# Designing a nanobody against a bacterial PD(D/E)XK endonuclease domain-containing protein

The target is a bacterial PD(D/E)XK endonuclease domain-containing protein, possibly a single domain of it.

Target sequence: MPTRQTKTIETTHQAMKNTAYENIVKGWLMQDGWQVFSPELDHGHQTDVLISDGDRYYRIQVKTVESKSKEHTVDRMWKDDNSIDAVVYFAHNSDWGLVAPAFKEKKRTLGHPDHFSFSKFSPKEFLAAFHSIPNG

Starting nanobody, numbered sequentially along the chain: DVQLVESGGGVVQPGGSLRLSCVASGYYFSRYSMGWYRQAPGKEREKVAHIFTDGSTEYADSAKGRFTISRDESKNTVYLQMNSLRPEDTAAYYCRALYFFGRLDYWGQGTLVTVSS

This is the structural model for those sequences.
Amino acid sequence: MPTRQTKTIETTHQAMKNTAYENIVKGWLMQDGWQVFSPELDHGHQTDVLISDGDRYYRIQVKTVESKSKEHTVDRMWKDDNSIDAVVYFAHNSDWGLVAPAFKEKKRTLGHPDHFSFSKFSPKEFLAAFHSIPNG
Amino acid sequence: DVQLVESGGGVVQPGGSLRLSCVASGYYFSRYSMGWYRQAPGKEREKVAHIFTDGSTEYADSAKGRFTISRDESKNTVYLQMNSLRPEDTAAYYCRALYFFGRLDYWGQGTLVTVSS
Repeated sequence: MPTRQTKTIETTHQAMKNTAYENIVKGWLMQDGWQVFSPELDHGHQTDVLISDGDRYYRIQVKTVESKSKEHTVDRMWKDDNSIDAVVYFAHNSDWGLVAPAFKEKKRTLGHPDHFSFSKFSPKEFLAAFHSIPNG
Repeated sequence: DVQLVESGGGVVQPGGSLRLSCVASGYYFSRYSMGWYRQAPGKEREKVAHIFTDGSTEYADSAKGRFTISRDESKNTVYLQMNSLRPEDTAAYYCRALYFFGRLDYWGQGTLVTVSS
């Protein structure tokens, strides 16, 4: 669970959690050797992190989820699977995250068989999951 | 190209055990993460277990404590040891090999597991 010791308004705190996870993902991918880019203007583009291995570019969305259970569904937060390549979910009040390929259906269960879990405290597990996802 | 051949399925009584094997043909076995999936009639395919290239594993809640996935690099083989089998484990079991954003995504033909009294 994130530790909060600094008082701030609730809406600022919520906005900063997702930004913190975006920066964590960037840092983990930098350690893995990716070229990592932050979109300067993200309005309407759906991409939080852009990466490249020198051959291809991959568009990544990072989302915080409030569910404690992987049996819950999530809404697709992009127009279709052509707008991003992968989404990374961080559980707000649990110690897990999920990596998923961009899916096309409007809703999908968090526990979908194409999704791979990692511990929020393990860059190694994140990278293993990230490298294992199929195309959406 | 990679071909995946499953074996070890069969009919077993509740409480019994089976060991599924998936032999991967082709080079670079160490690059693939591998998983076991199952599909019962009338149900959606579900992931049962997955083993990553670094040896770490992931299990569905229904499999935890009963099933163990492992890999043998010298034989290009992934195993699923299934213990304490229940009738609800009855399904076709499929092996899957994955590499890097679907650059490689291969399925086996499946092996049938039937758990009945």

All structures and binding effects here are inferred by computation, not observed in experiments.

Step 1. Bottom line on Phe100Lys: much poorer predicted binding than the starting design. In the binder's CDR3, Phe100 packs against the target's Trp34, Tyr58 and His131, with a backbone-to-backbone hydrogen bond to His131. With lysine, the nanobody cannot be placed reliably on the target. A flexible, charged chain is probably a poor substitute for a flat ring among these aromatic residues. The start remains the working design.

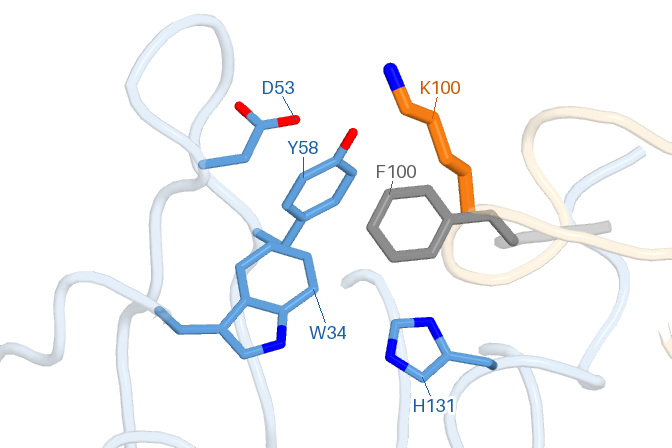
Phe100Lys near target Trp34, Tyr58 and His131, with the old side chain gray, the new one orange and the target's residues blue. Each close-up shows one of several predicted models, with close polar atoms joined by dashes; the discussion ignores those that don't recur across predictions.

Step 2. The Leu98Arg/Phe101Trp change seems to hurt predicted binding badly. In CDR3, Leu98 rests on the target's Phe116 and Pro134, while Phe101 touches the target's Tyr58, Ala86, Phe130 and Ile133. The variant yields no trustworthy complex and is dropped. Charge on a nonpolar patch or an oversized ring could each be responsible.

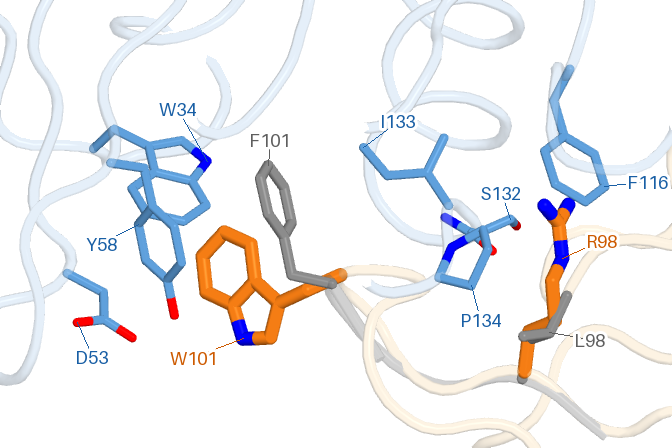
Leu98Arg/Phe101Trp overlaid on the earlier complex, with target Trp34, Tyr58, Phe116 and Pro134.

Step 3. In terms of binding the target, Glu58Gln is predicted to make the binder superior to the working design. In CDR2, Glu58 hydrogen-bonds to both the backbone and the side chain of the target's Ser117, and glutamine keeps only the backbone bond. A bond to the backbone of target Pro113 also passes from the binder's Tyr37 to its Lys47. These contacts do not explain the gain, though a neutral amide may be easier to bury than a carboxylate. Gln58 joins the working design.

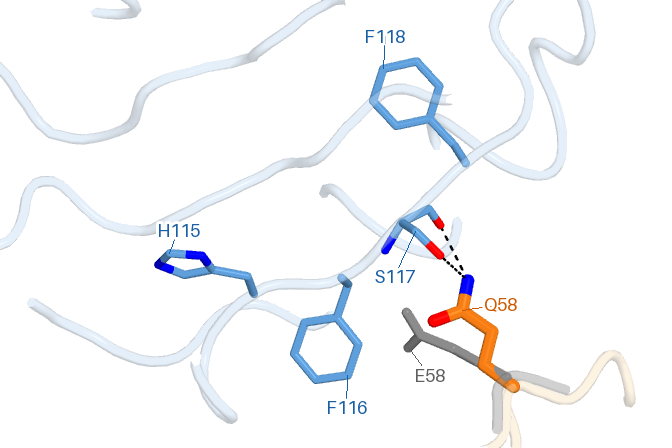
Glu58Gln beside target His115, Phe116, Ser117 and Phe118.

Step 4. Bottom line on Ser33Thr: poorer predicted binding. This CDR1 serine hydrogen-bonds to the target's Ser132, and threonine keeps that bond while adding some packing. However, the binder's Lys47 loses its packing on target Phe116, and the Pro113 bond returns to Tyr37. The extra methyl group may nudge the surfaces out of register, so Ser33 stays.

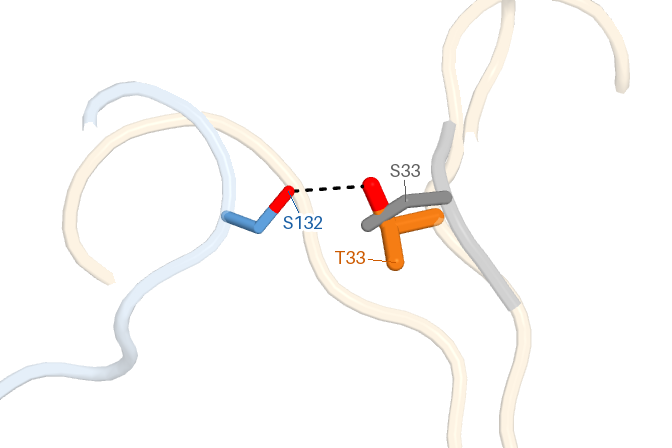
Ser33Thr beside target Ser132.

Step 5. The Leu98Gln change seems to hurt predicted binding severely. Where leucine lies against the target's Phe116 and Pro134, glutamine leaves the model without a dependable arrangement of the chains. An amide gives up water to enter such a site, and these nonpolar rings offer little in return. This suggests that Leu98Arg could have been enough to cause the loss in step 2. Leu98 stays.

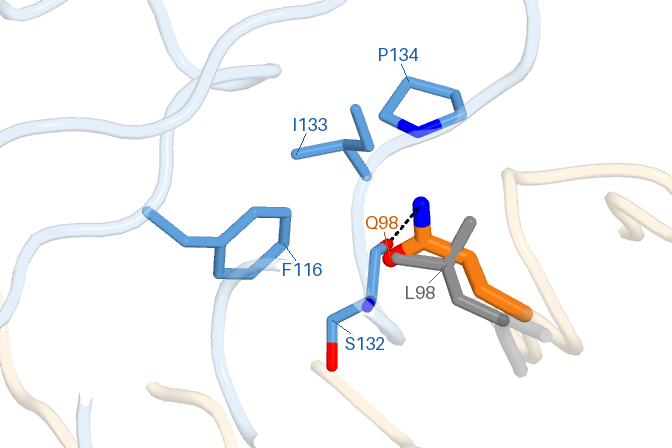
Leu98Gln near target Phe116, Ser132, Ile133 and Pro134.

Step 6. In terms of binding the target, Phe52His is predicted to make the binder far inferior to the working design. In CDR2, Phe52 packs on the target's Phe116, Ala128 and Ser132. Histidine still touches Ala128 and hydrogen-bonds to its backbone and to Ser132, but it no longer reaches Phe116. The binder's Lys47 also loses its bond to Pro113. Nonpolar packing appears to be worth more here than new hydrogen bonds, and Phe52 stays.

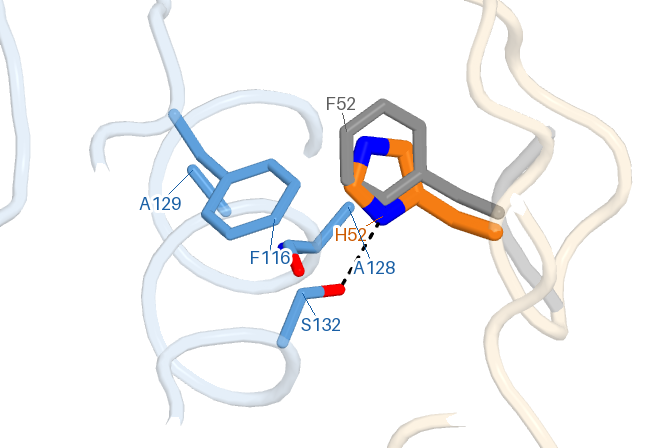
Phe52His near target Phe116, Ala128, Ala129 and Ser132.

Step 7. Bottom line on Asp54Asn/Tyr99Asn: improved predicted binding. In the working design, CDR2's Asp54 has no lasting contact, whereas asparagine packs on the target's Lys124. In CDR3, Tyr99 only grazes target His131, and asparagine brushes Ile133 and Asn135 as well. The loop resettles: the binder's Phe100 trades target Trp34 and Tyr58 for Asp85 and Ile133, Leu98 gains Ser132, and Phe101 leaves Ala86. Neither edit can be credited separately, and both are carried forward.

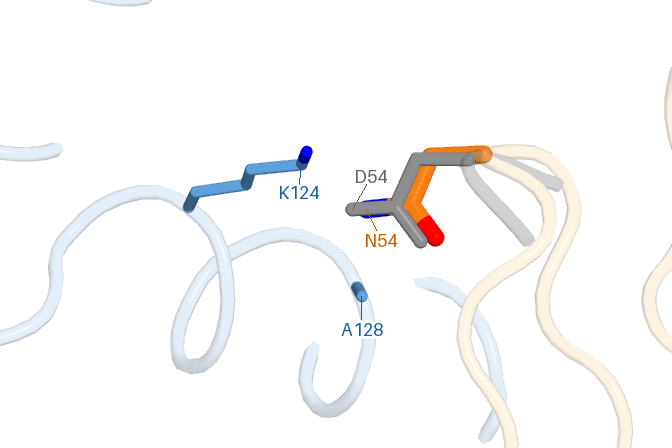
Asp54Asn beside target Lys124 and Ala128.

Step 8. The Arg31Leu/Gly102Leu change seems to hurt predicted binding greatly. Neither Arg31 in CDR1 nor Gly102 in CDR3 holds a steady contact in the working design. Both leucines pack on the target's His131, and the nanobody shifts so that its Thr53 engages His131 and Ser132. Meanwhile its Ser33 loses the bond to Ser132, and its Tyr37 and Lys47 lift off target Pro113. The new contacts apparently cost more than they bring, and the pair is dropped.

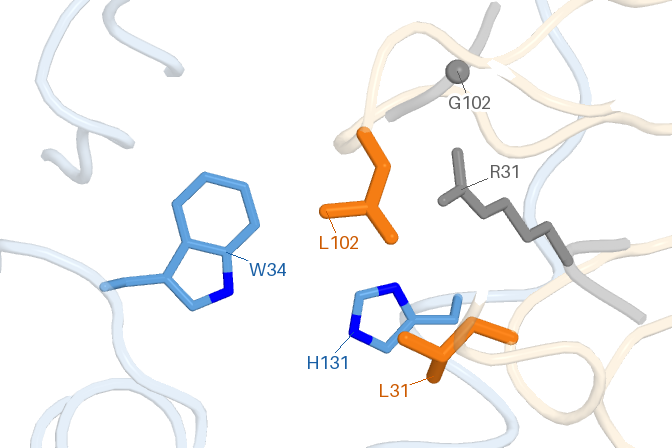
Arg31Leu/Gly102Leu near target Trp34 and His131.

Step 9. In terms of binding the target, Arg31Leu alone is predicted to make the binder far inferior to the working design. No reliable complex emerges, although the arginine has no steady target contact to lose. The contacts therefore offer no explanation, and the edit is not kept.

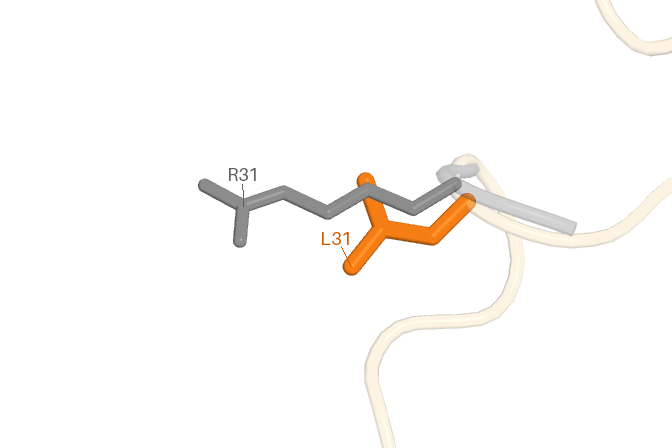
Arg31Leu, with no target residue close enough to be drawn.

Step 10. Bottom line on Met34Glu/Asp105Asn: much poorer predicted binding. Binder position 34, in CDR1, stays clear of the target, and CDR3 position 105 packs on target Pro134 with either side chain. The binder's Arg96 loses Pro134, while Phe100 gives up target Asp85 and a backbone bond to Asn135 for Tyr58 and Phe130. Position 34 usually faces a nanobody's core, where a charge could be disruptive, but that effect is not isolated here. Both edits are dropped.

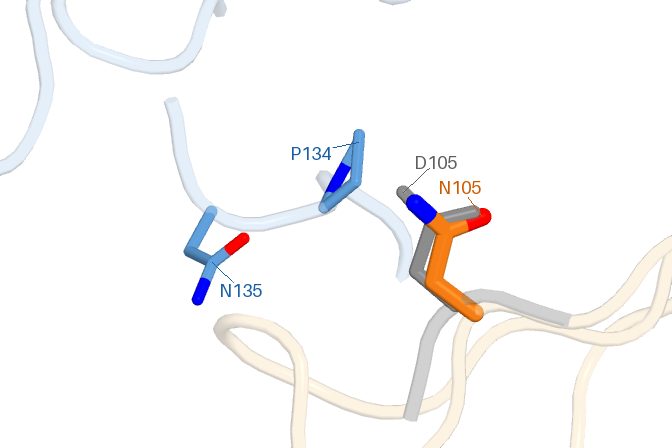
Asp105Asn beside target Pro134 and Asn135.

Step 11. The Arg31Leu/Asp105Asn change seems to do essentially nothing to predicted binding. Binder position 31 remains out of contact, and Asn105 lies on the target's Pro134 just as aspartate does. The large penalty of Arg31Leu alone is absent, so its effect appears to depend on the surrounding sequence. The working design is unchanged.

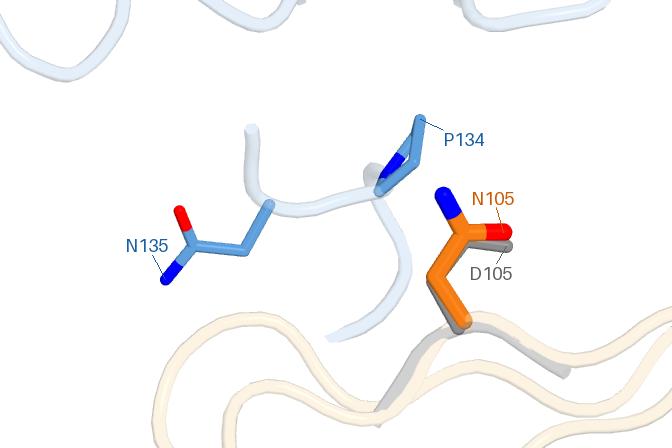
Asp105Asn with target Pro134 and Asn135.

Step 12. In terms of binding the target, Asp105Asn alone is predicted to make the binder far inferior to the working design. Position 105 still touches the target's Pro134, but the binder's Arg96 again loses it. Phe100 moves from target Asp85 and Ile133 to Trp34 and Phe130, and Phe101 regains Ala86. The loss may come from this rearrangement of CDR3, which step 11 does not show. Met34Glu is thus not needed to account for step 10. Asp105 stays.

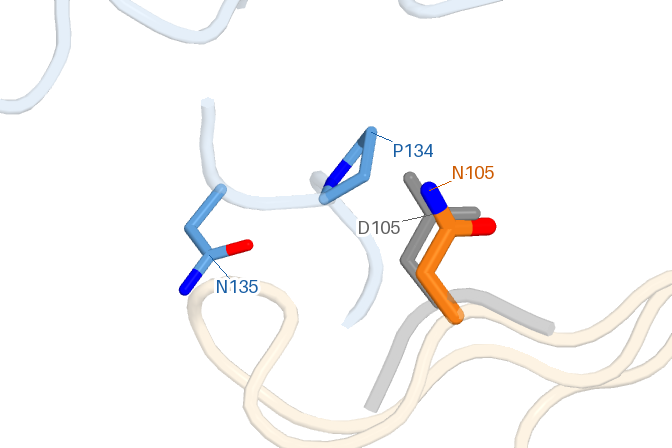
Asp105Asn next to target Pro134 and Asn135.

Step 13. Bottom line on Phe101Arg/Arg103Ile: much poorer predicted binding. In the working design, Phe101 nestles among the target's Trp34, Tyr58, Phe130 and His131, while Arg103 touches target Asn135 and the like-charged Arg56. The variant cannot be positioned with any certainty and is dropped. Isoleucine should remove a repulsion, so putting charge into the aromatic cluster is the likelier cause, though the edits are not separated.

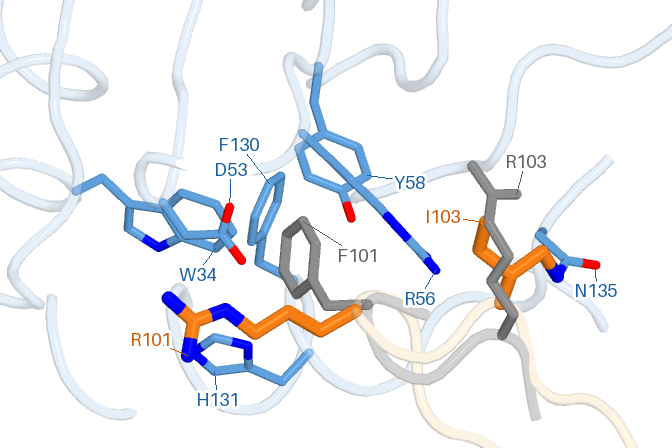
Phe101Arg/Arg103Ile near target Trp34, Arg56, Tyr58, Phe130, His131 and Asn135.

Step 14. The Arg31Leu/Asn54Asp/Gly102Leu/Asp105Asn change seems to help predicted binding. The restored Asp54 packs on the target's Lys124 and now forms a salt bridge with it. Neither leucine makes a steady contact, and Asn105 remains on target Pro134. The binder's Ser33 adds packing on Ser132, and Phe100 adds Tyr58 and Phe130. The salt bridge plausibly contributes, but aspartate lacked it just before step 7, so the gain belongs to the combination. All four edits enter the working design, including three that appeared in losing variants.

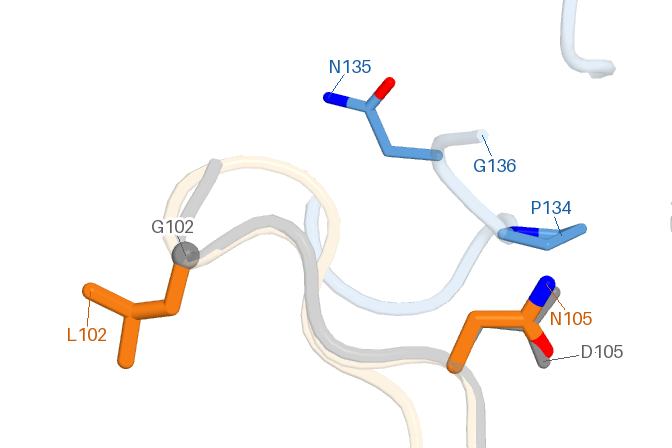
Gly102Leu and Asp105Asn near target Pro134, Asn135 and Gly136.

Step 15. In terms of binding the target, Arg96Gly/Leu98Phe is predicted to make the binder far inferior to the working design. In CDR3, Arg96 forms a salt bridge with the target's Asp114 and packs on Pro134, and glycine does neither. Phe98 keeps Pro134 but loses the contact leucine makes with target Phe116. New hydrogen bonds, from the binder's Phe101 backbone to target Tyr58 and from its Asn105 to the target Asn135 backbone, apparently cannot compensate. The pair is dropped.

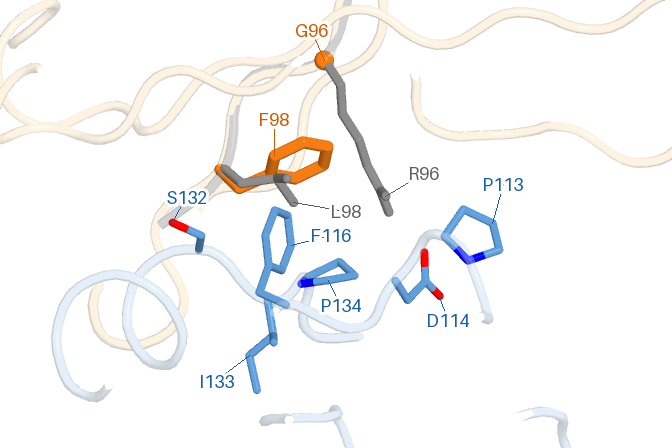
Arg96Gly/Leu98Phe near target Asp114, Phe116 and Pro134.

Step 16. Bottom line on Arg96Leu/Leu98Ile/Asn99Asp/Asn105Asp: much poorer predicted binding. These CDR3 edits remove the charge paired with target Asp114 and reshape the side chain on Phe116 and Pro134. They also place acids at position 99, which skims target His131 and Ile133, and at position 105, beside Pro134. No credible complex results. The missing salt bridge is a suspect shared with step 15, but both variants also alter Leu98. None of the edits is kept.

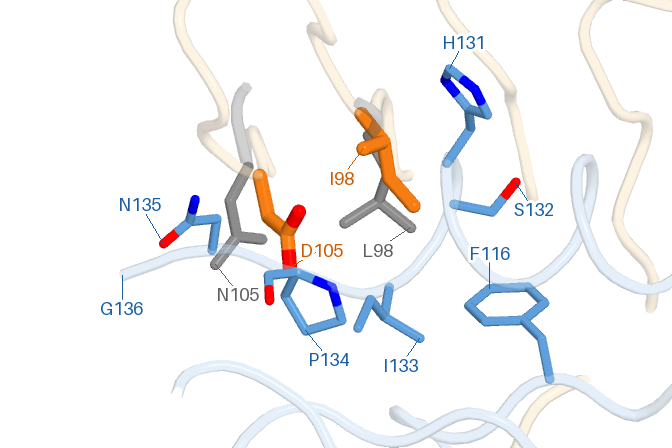
Leu98Ile and Asn105Asp overlaid on the earlier complex, with target Phe116, Ile133, Pro134 and Asn135.

The best design overall comes from step 14 and carries Arg31Leu/Glu58Gln/Tyr99Asn/Gly102Leu/Asp105Asn relative to the start. It is predicted to bind far better than the starting nanobody, and its interface is modelled with confidence.

Final sequence: DVQLVESGGGVVQPGGSLRLSCVASGYYFSLYSMGWYRQAPGKEREKVAHIFTDGSTQYADSAKGRFTISRDESKNTVYLQMNSLRPEDTAAYYCRALNFFLRLNYWGQGTLVTVSS

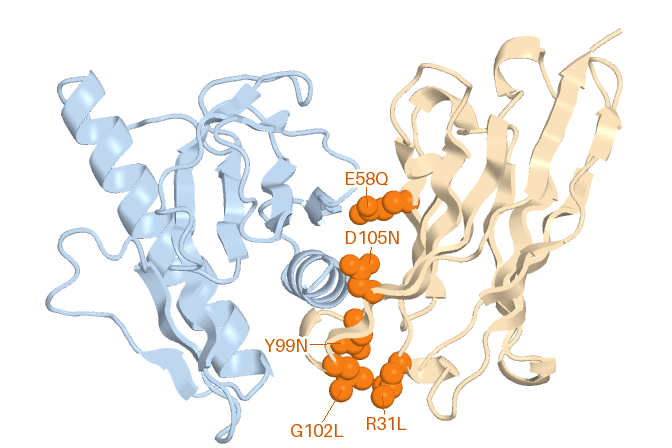
The whole final complex, with the target pale blue, the binder pale orange and the side chains that differ from the start as orange spheres.

For this target, the predictions favor a nonpolar center. The binder's Phe52 and Leu98 cover target Phe116, with Leu98 also on Pro134, while its Phe100 and Phe101 lie against target Tyr58, Phe130 and His131. Single polar or charged replacements at 52, 98 and 100 are all heavily penalized, and the evidence for Phe101 comes from paired edits. The binder's Tyr37, Lys47 and His50 contact the target from Pro113 to Phe116 but are never varied.

Around this center, the predictions favor a small serine at binder position 33 facing target Ser132, and a neutral glutamine at 58 facing Ser117. The best design also pairs its Arg96 with target Asp114 and its Asp54 with target Lys124, although neither salt bridge is tested alone. Leu31, Leu102 and Asn105 are favored only as part of the full combination. The predictions argue against trading central packing for hydrogen bonds, and against new contacts that pull the nanobody away from target Pro113.